# Designing a minibinder against a Pseudomonas N-acetyltransferase

The target is an N-acetyltransferase from Pseudomonas, or possibly one domain of it.

Target sequence: MDWFDPLRDFFEHTRRKSPKSTKIEQPVQLVTERESSHPLQFGYPSPTIHAGIYAGSTRVGSIEYGLNPILDRVYVHKIDVDDQHRANGHGLATLKVLHEQHRVPIVPVHIWGSALGFWSKAKSALAKSGGSIAAEIRGEDEMDAETQRWVQLLNAKPVDPVDTSTPNKRRRMR

The starting binder, 66 residues with three helices: MIQKPGESDEDYDFRVKLFRARLRPFYARVRREGLEEDFQELLEVLKASDDEDEQDAYEYLKLLAQ

Modelled complex:
């Protein structure tokens, strides 16, 4: 979603003003390879993004992720580091990129048993940087509940301290 | 938020709702990162703007920040 200029650049501008006590280069980059968005897809109309994970010029894995329409969560559907590149911290580095870019909780979707240790370690590591790993979405009922959560927020009435209207007053959408 | 030429009322309502809903996590991030002083500077820029979207954002962000 395109923000107009002052909001779009606000966090980038303030980051450039920050003290240079820690200057952290991202050890990986995410390069979008395709996006999909259709009405039956979780998070619609926000796209699901399929990105390559790059360490320098080397593609070391892939990630499938997306935000919800109100941009308050990042959902990670799959993160896969190629066998020959495992044990180099690329999975955690990828989650750190998502945290730095979006600064909202990361939600794992369908954690497989072999990945439980990874996500547990990731939760501890991101907490050091002020990030968080939220509770896993395991199945259709939890996906529906999460959809209802952000749909309710999308439809929430504006906060207006000068508004003296009763709960039954007509709302205006402009 | 000005309705675009040819935009249906339904599409316009959705776009307005989406715009407003996204200001909440924007402000939540301002709070989490301790950027309240820079945020006040942003409010002054938005307050002075000729752009209707920027004026709408100013009003909503001001409400969120009170």
């Amino acid at each position: 979603m395109d923000w107009f200029d002052p909001l779009r650049d606000f966090f980038e501008h303030t980051r450039r003003k920050s003290p240079k006590s820690t200057k952290i280069e991202q050890p990986v980059q995410l390069v979008t390879e395709r996006e999909s968005s259709h009405p039956l897809q979780f998070g619609y109309p926000s796209p699901t993004i399929h990105a390559g994970i790059y360490a320098g010029s080397t593609r070391v894995g892939s990630i499938e992720y997306g935000l919800n329409p109100i941009l308050d969560r990042v959902y990670v559907h799959k993160i896969d580091v190629d066998d020959q590149h495992r044990a180099n911290g690329h999975g955690l580095a990828t989650l750190k990129v998502l945290h730095e870019q979006h600064r909202v909780p990361i939600v794992p979707v369908h954690i497989w048993g072999s990945a439980l240790g990874f996500w547990s370690k990731a939760k501890s590591a991101l907490a050091k940087s002020g990030g968080s790993i939220a509770a896993e979405i395991r199945g259709e009922d939890e996906m529906d509940a999460e959809t209802q959560r952000w749909v309710q927020l999308l439809n929430a009435k504006p906060v207006d301290p000068v508004d003296t209207s009763t709960p039954n007053k007509r709302r205006r959408m402009r | 938020m000005i309705q675009k030429p040819g935009e249906s009322d339904e599409d316009y309502d959705f776009r307005v709702k989406l715009f407003r809903a996204r200001l909440r996590p924007f402000y939540a991030r301002v709070r989490r990162e301790g950027l309240e002083e820079d945020f006040q500077e942003l409010l002054e820029v938005l307050k002075a703007s000729d752009d209707e979207d920027e004026q709408d954002a100013y009003e909503y962000l001001k409400l969120l920040a009170q």

The site includes the target's hydrophobic N-terminal stretch (W3, F4, P6, L7, F10, F11), its P69–D72 loop, the region around L154, and an arginine-rich tail containing M173. All structures and binding effects here are model predictions, so experiments might show otherwise.

Substitutions are always in the binder. Each variant is made from, and compared with, the best design so far, called the baseline.

## P25V

Is there any binding penalty from P25V? None; the prediction is a bonus. In helix 1, valine rests against target D72 as proline did, while the binder's N-terminus gains contacts with target R170 and M173. Valine restores a backbone NH group, which may steady the helix. This variant becomes the baseline.

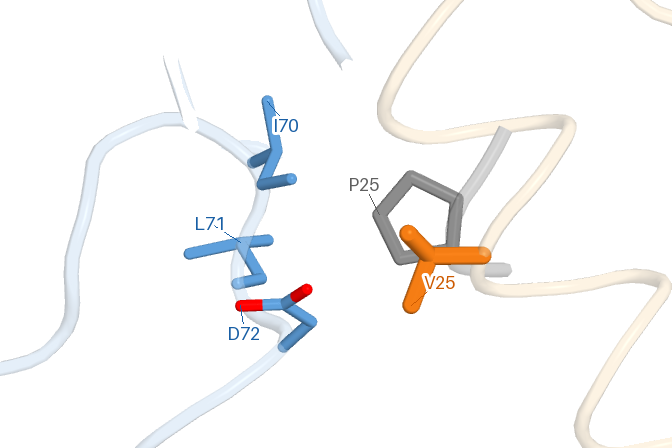
P25V beside target I70, L71 and D72, with the old side chain gray, the new one orange and target residues blue. Dashes in these pictures mark polar contacts in a single prediction; the text follows the consensus of the predictions, so the two can differ.

## Y12W + V45E + A57V

Does Y12W + V45E + A57V compromise binding? No, it is predicted to strengthen it. V57 in helix 3 meets target W3, whereas alanine only grazed target F4. W12 in helix 1 keeps just R172 of tyrosine's three target partners, and E45 in helix 2 gives up target P6. Better hydrophobic packing at 57 is plausible but not isolated. All three carry forward.

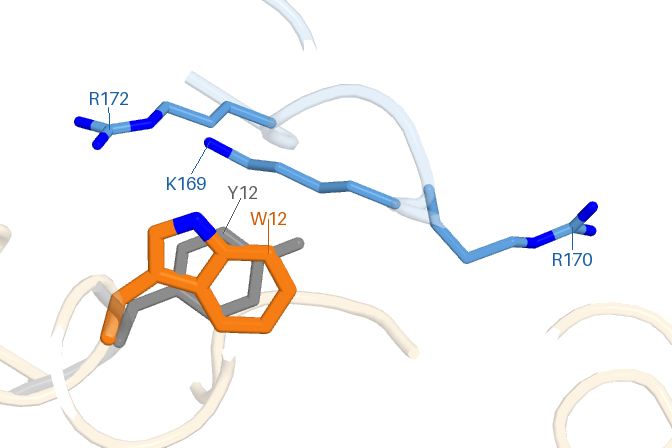
Y12W near target K169, R170 and R172, with the old binder laid onto the new pose.

## D9N + L18Q + L63F

Is D9N + L18Q + L63F worth pursuing? No, its modelled binding is far worse. Q18 in helix 1 hydrogen-bonds to the backbone of target P69 but loses leucine's contact with target L154. F63 spreads along target V159–P161, and N9 brushes target R171. A polar group in a hydrophobic spot at 18 may be the cost, though the effects cannot be separated.

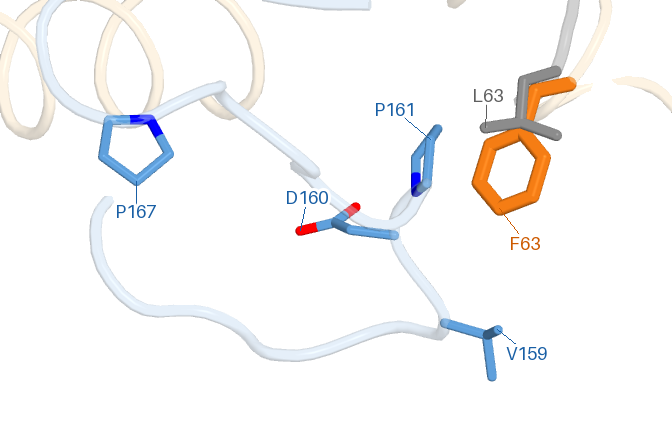
L63F with target V159, D160, P161 and P167.

## F19M

Does F19M gain or lose affinity relative to the baseline? It loses predicted affinity. The phenylalanine in helix 1 lies against target W3, but methionine contacts target M173 instead, and binder V57 loses W3 too. This suggests that the phenyl ring helps hold the tryptophan in place. F19 stays.

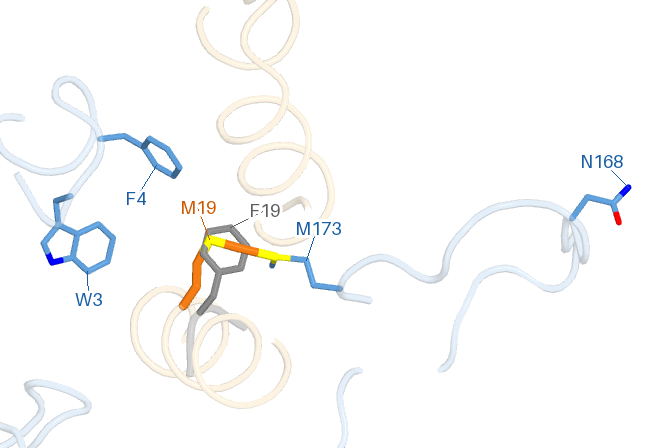
F19M among target W3, F4, N168 and M173.

## E54I + L63M

Does E54I + L63M bind more tightly than the baseline? Yes, it is predicted to. In helix 3, a glutamate that hardly reached target P6 becomes an isoleucine nestled against target W3 and P6, while position 63 loosens its contact with target V159. Matching a nonpolar patch at 54 seems the likelier benefit. Both substitutions are kept.

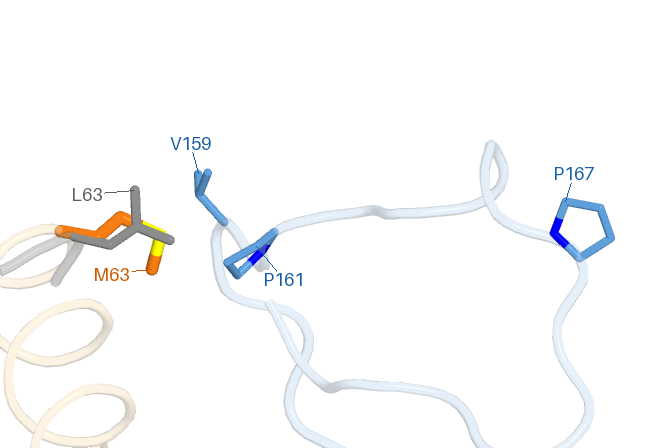
L63M near target V159, P161 and P167.

## W12Y + F19L + R22V

Does W12Y + F19L + R22V carry a binding penalty? Yes, a large predicted one. The variant cannot be placed reliably on the target, so its contacts are unknown. In the baseline, binder R22 touches target W3, F4, I70 and L71 and hydrogen-bonds to the P69 backbone. Valine probably cannot bridge these surfaces, though shrinking the two aromatic residues may also matter.

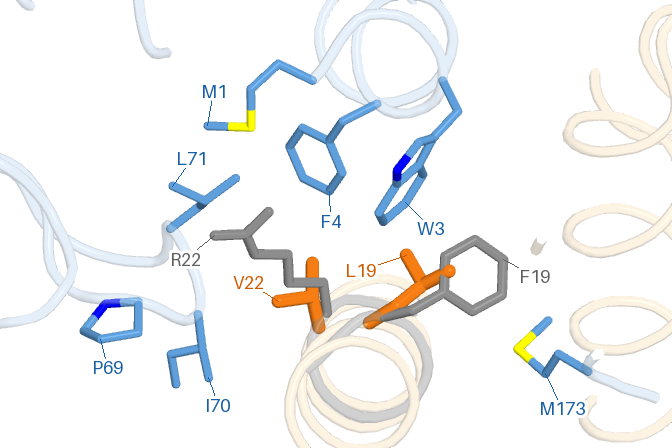
R22V and F19L laid onto the earlier design's pose, near target W3, F4, P69–L71 and M173.

## F26R

Is binding compromised by F26R? Yes, severely, according to the prediction. F26 in helix 1 sits against target L7, F10 and F11. Arginine forms a salt bridge with target D5 but loses F10. The new charge pair apparently cannot replace an aromatic ring in this hydrophobic cluster.

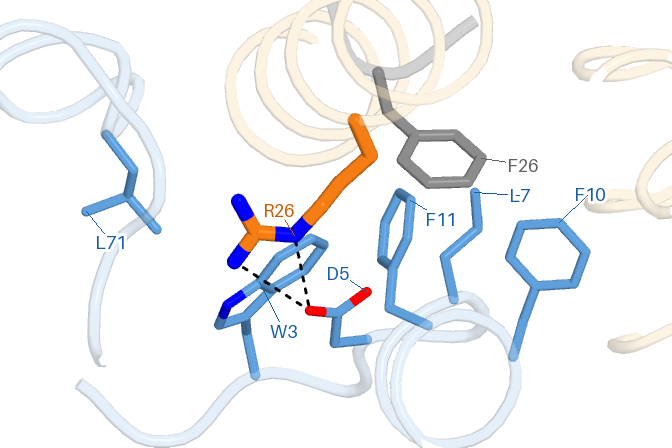
F26R with target D5, L7, F10 and F11.

## R22A + E52V

Does R22A + E52V deserve pursuing? No, it is expected to bind far worse. No reliable complex emerges. Alanine cannot span the contacts of binder R22, and valine cannot keep E52's salt bridge to target R172. Both variants lacking R22 lose a dependable pose, which points to that arginine without isolating it.

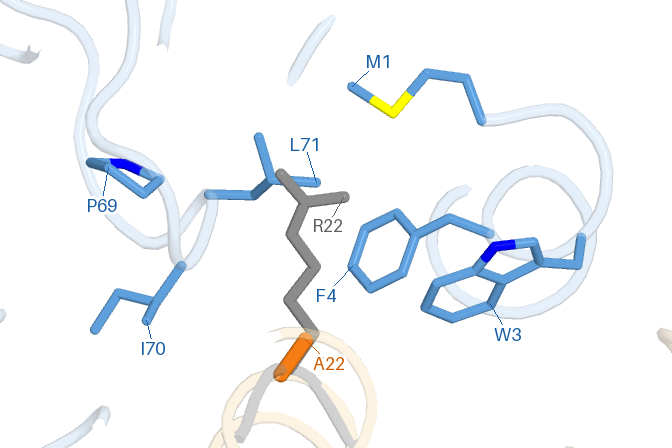
R22A laid onto the earlier design's pose, near target W3, F4 and P69–L71.

## I54V

Is affinity gained or lost with I54V? Much is lost in the prediction. Valine, one carbon smaller, only skims target W3 and no longer reaches target P6. Being nonpolar is apparently not enough at this position, and isoleucine's extra reach seems to matter.

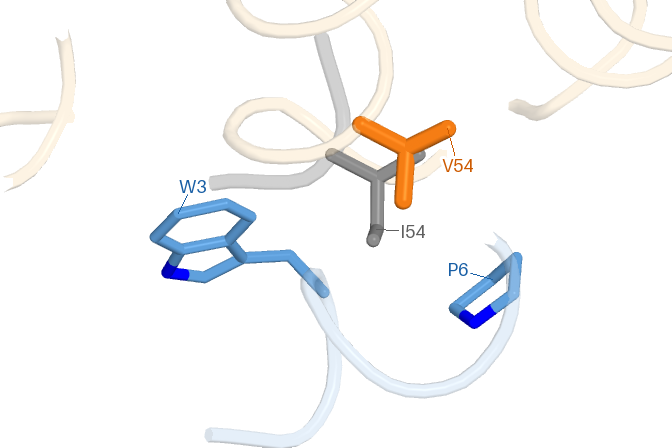
I54V beside target W3 and P6.

## V16M

Does V16M tighten binding relative to the baseline? No, computed binding is weaker. Either side chain contacts target M173 from helix 1, so the local contacts do not explain the result. Elsewhere, binder R22 loses target F4, and binder R24 loses hydrogen bonds to the backbone of target L154 and A156.

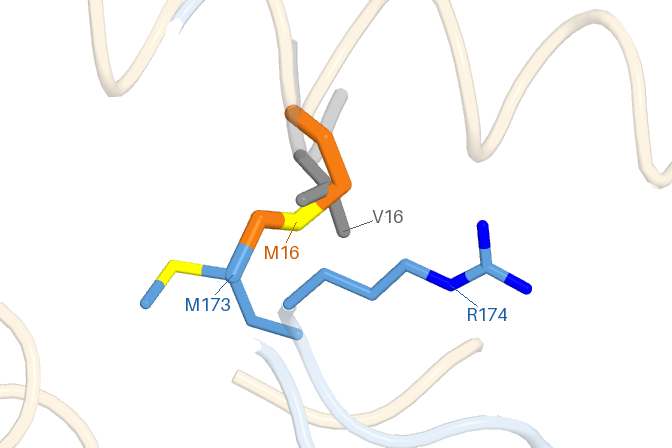
V16M beside target M173 and R174.

## W12F + R20Q + I54E

Is there a binding cost to W12F + R20Q + I54E? Yes, a cost is predicted. F12 loses target M173, Q20 trades target D160 for M173, and E54 loses target W3 and scarcely meets P6. This fits a preference for isoleucine at 54, although the contacts do not explain why the drop is smaller than with I54V alone.

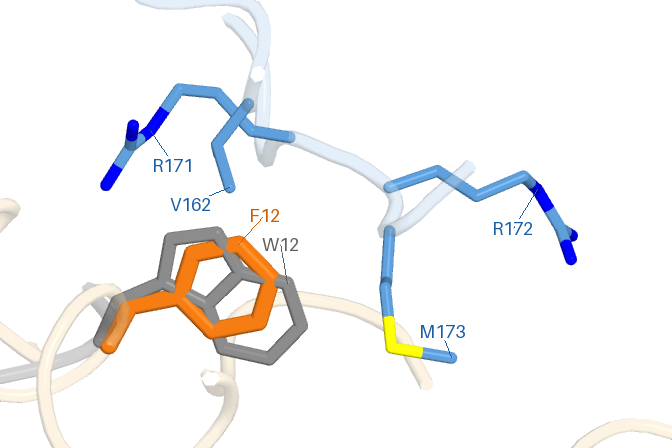
W12F with target V162, R171, R172 and M173.

## F19H + V30A + L35E

Does F19H + V30A + L35E undermine binding? Yes, modelled binding falls sharply. L35 in helix 2 covers target F10, F11 and T14, whereas glutamate just grazes F10. H19 loses target W3, and A30 still touches F10. Polar replacements at two hydrophobic contacts probably share the blame.

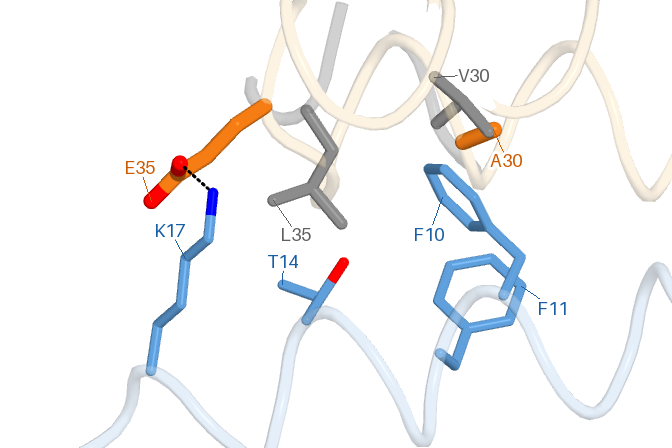
L35E and V30A facing target F10, F11, T14 and K17.

## R20L + V25N

Is R20L + V25N worth taking further? No, predicted binding is much worse. Position 20 loses target D160 and finds no steady partner. N25 replaces valine's packing against target I70 with a hydrogen bond to its backbone, which may not repay the cost of stripping water from an amide.

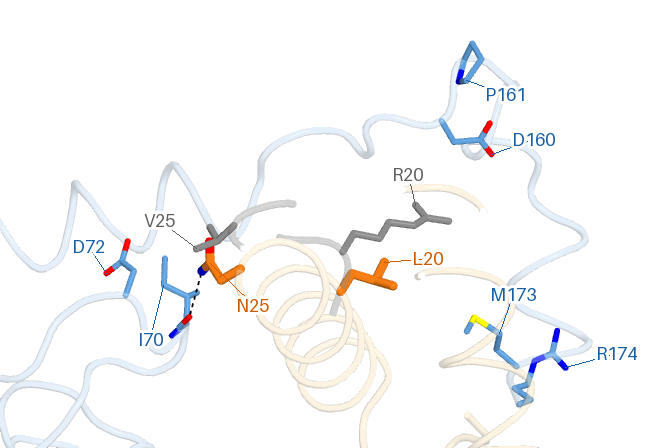
V25N and R20L with target I70, D72, D160 and M173.

## L35V + D38I + E52K

Does L35V + D38I + E52K raise or lower affinity? It lowers predicted affinity greatly. V35 no longer reaches target F11, I38 forfeits a salt bridge with target K17, and K52 puts a positive charge beside target R172, where glutamate formed a salt bridge. Lost packing and poorer charge matching could both contribute.

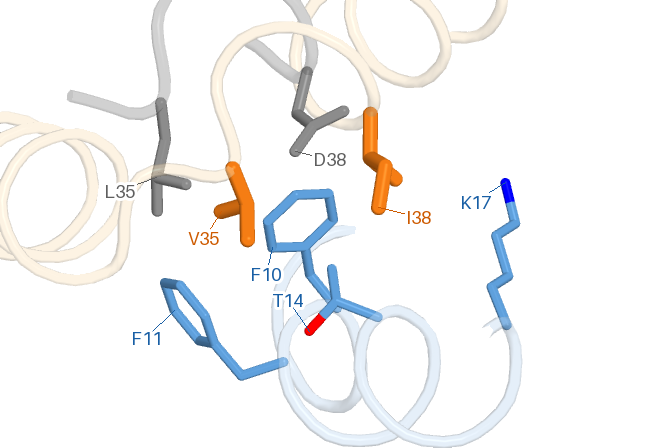
L35V and D38I facing target F10, F11, T14 and K17.

## F39M + E41D + E52I

Does F39M + E41D + E52I hold the target more tightly than the baseline? Yes, modelled binding is tighter. M39 in helix 2 settles against target F10, which phenylalanine only brushed. I52 lies along target R172, and binder D56 takes over the salt bridge. Position 41 has no steady contact before or after. The gain cannot be assigned to one substitution, and all three enter the baseline.

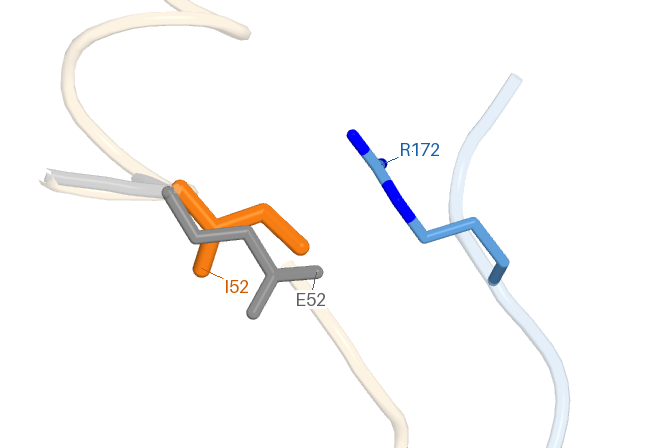
E52I beside target R172.

## V25N + M39I

Is there any penalty from V25N + M39I? Yes, predicted binding suffers heavily. N25 again exchanges packing against target I70 for a backbone hydrogen bond, while I39 retains target F10. Two large losses involving V25N suggest that asparagine suits this spot poorly, although it is never tested alone. The baseline stands.

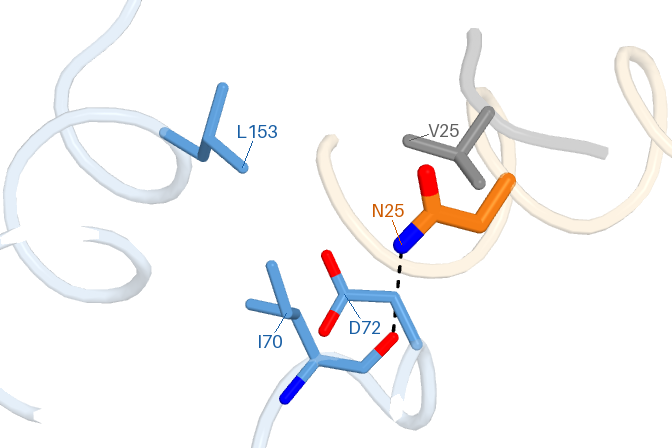
V25N near target I70, D72 and L153.

## The resulting design

The best design combines Y12W + P25V + F39M + E41D + V45E + E52I + E54I + A57V + L63M. It is predicted to bind far better than the start, with a confidently modelled interface.

Final sequence: MIQKPGESDEDWDFRVKLFRARLRVFYARVRREGLEEDMQDLLEELKASDDIDIQDVYEYLKMLAQ

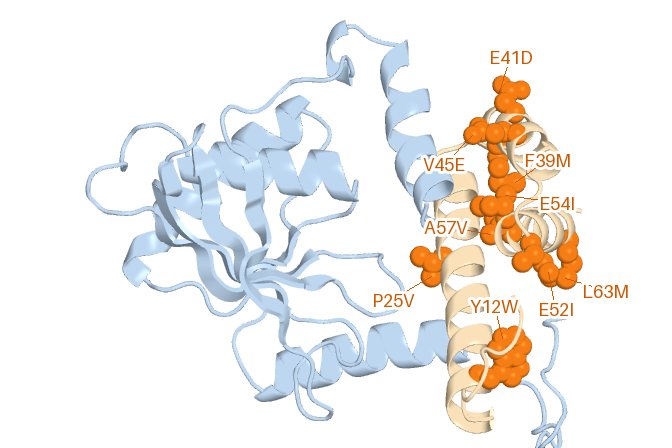
The whole final complex, with the target pale blue, the binder pale orange and side chains that differ from the start as orange spheres.

## What this target wants from a binder

The predictions favor hydrophobic coverage of the target's N-terminal stretch. Binder F19, I54 and V57 surround target W3, while binder F26, L35 and M39 cover the patch at target F10 and F11. Single substitutions give the clearest support for phenylalanine at 19 and 26, isoleucine at 54, and valine at 16 and 25. Combined substitutions suggest keeping the long arginine at 22, which links target W3 to the P69 loop, and leucine at 18 and 35.

Around this core, the favored design pairs acidic residues with the target's positive charges: binder D38 with target K17, binder D56 with target R172, and binder D9 and D13 with target R171.

The predictions argue against polar or charged replacements at binder positions 18, 19, 25, 26, 35 and 54, shorter side chains at 22 and 54, and a positive charge at 52, though much of that evidence comes from combined changes. In these models, a new hydrogen bond or salt bridge is generally a poor trade for established hydrophobic packing.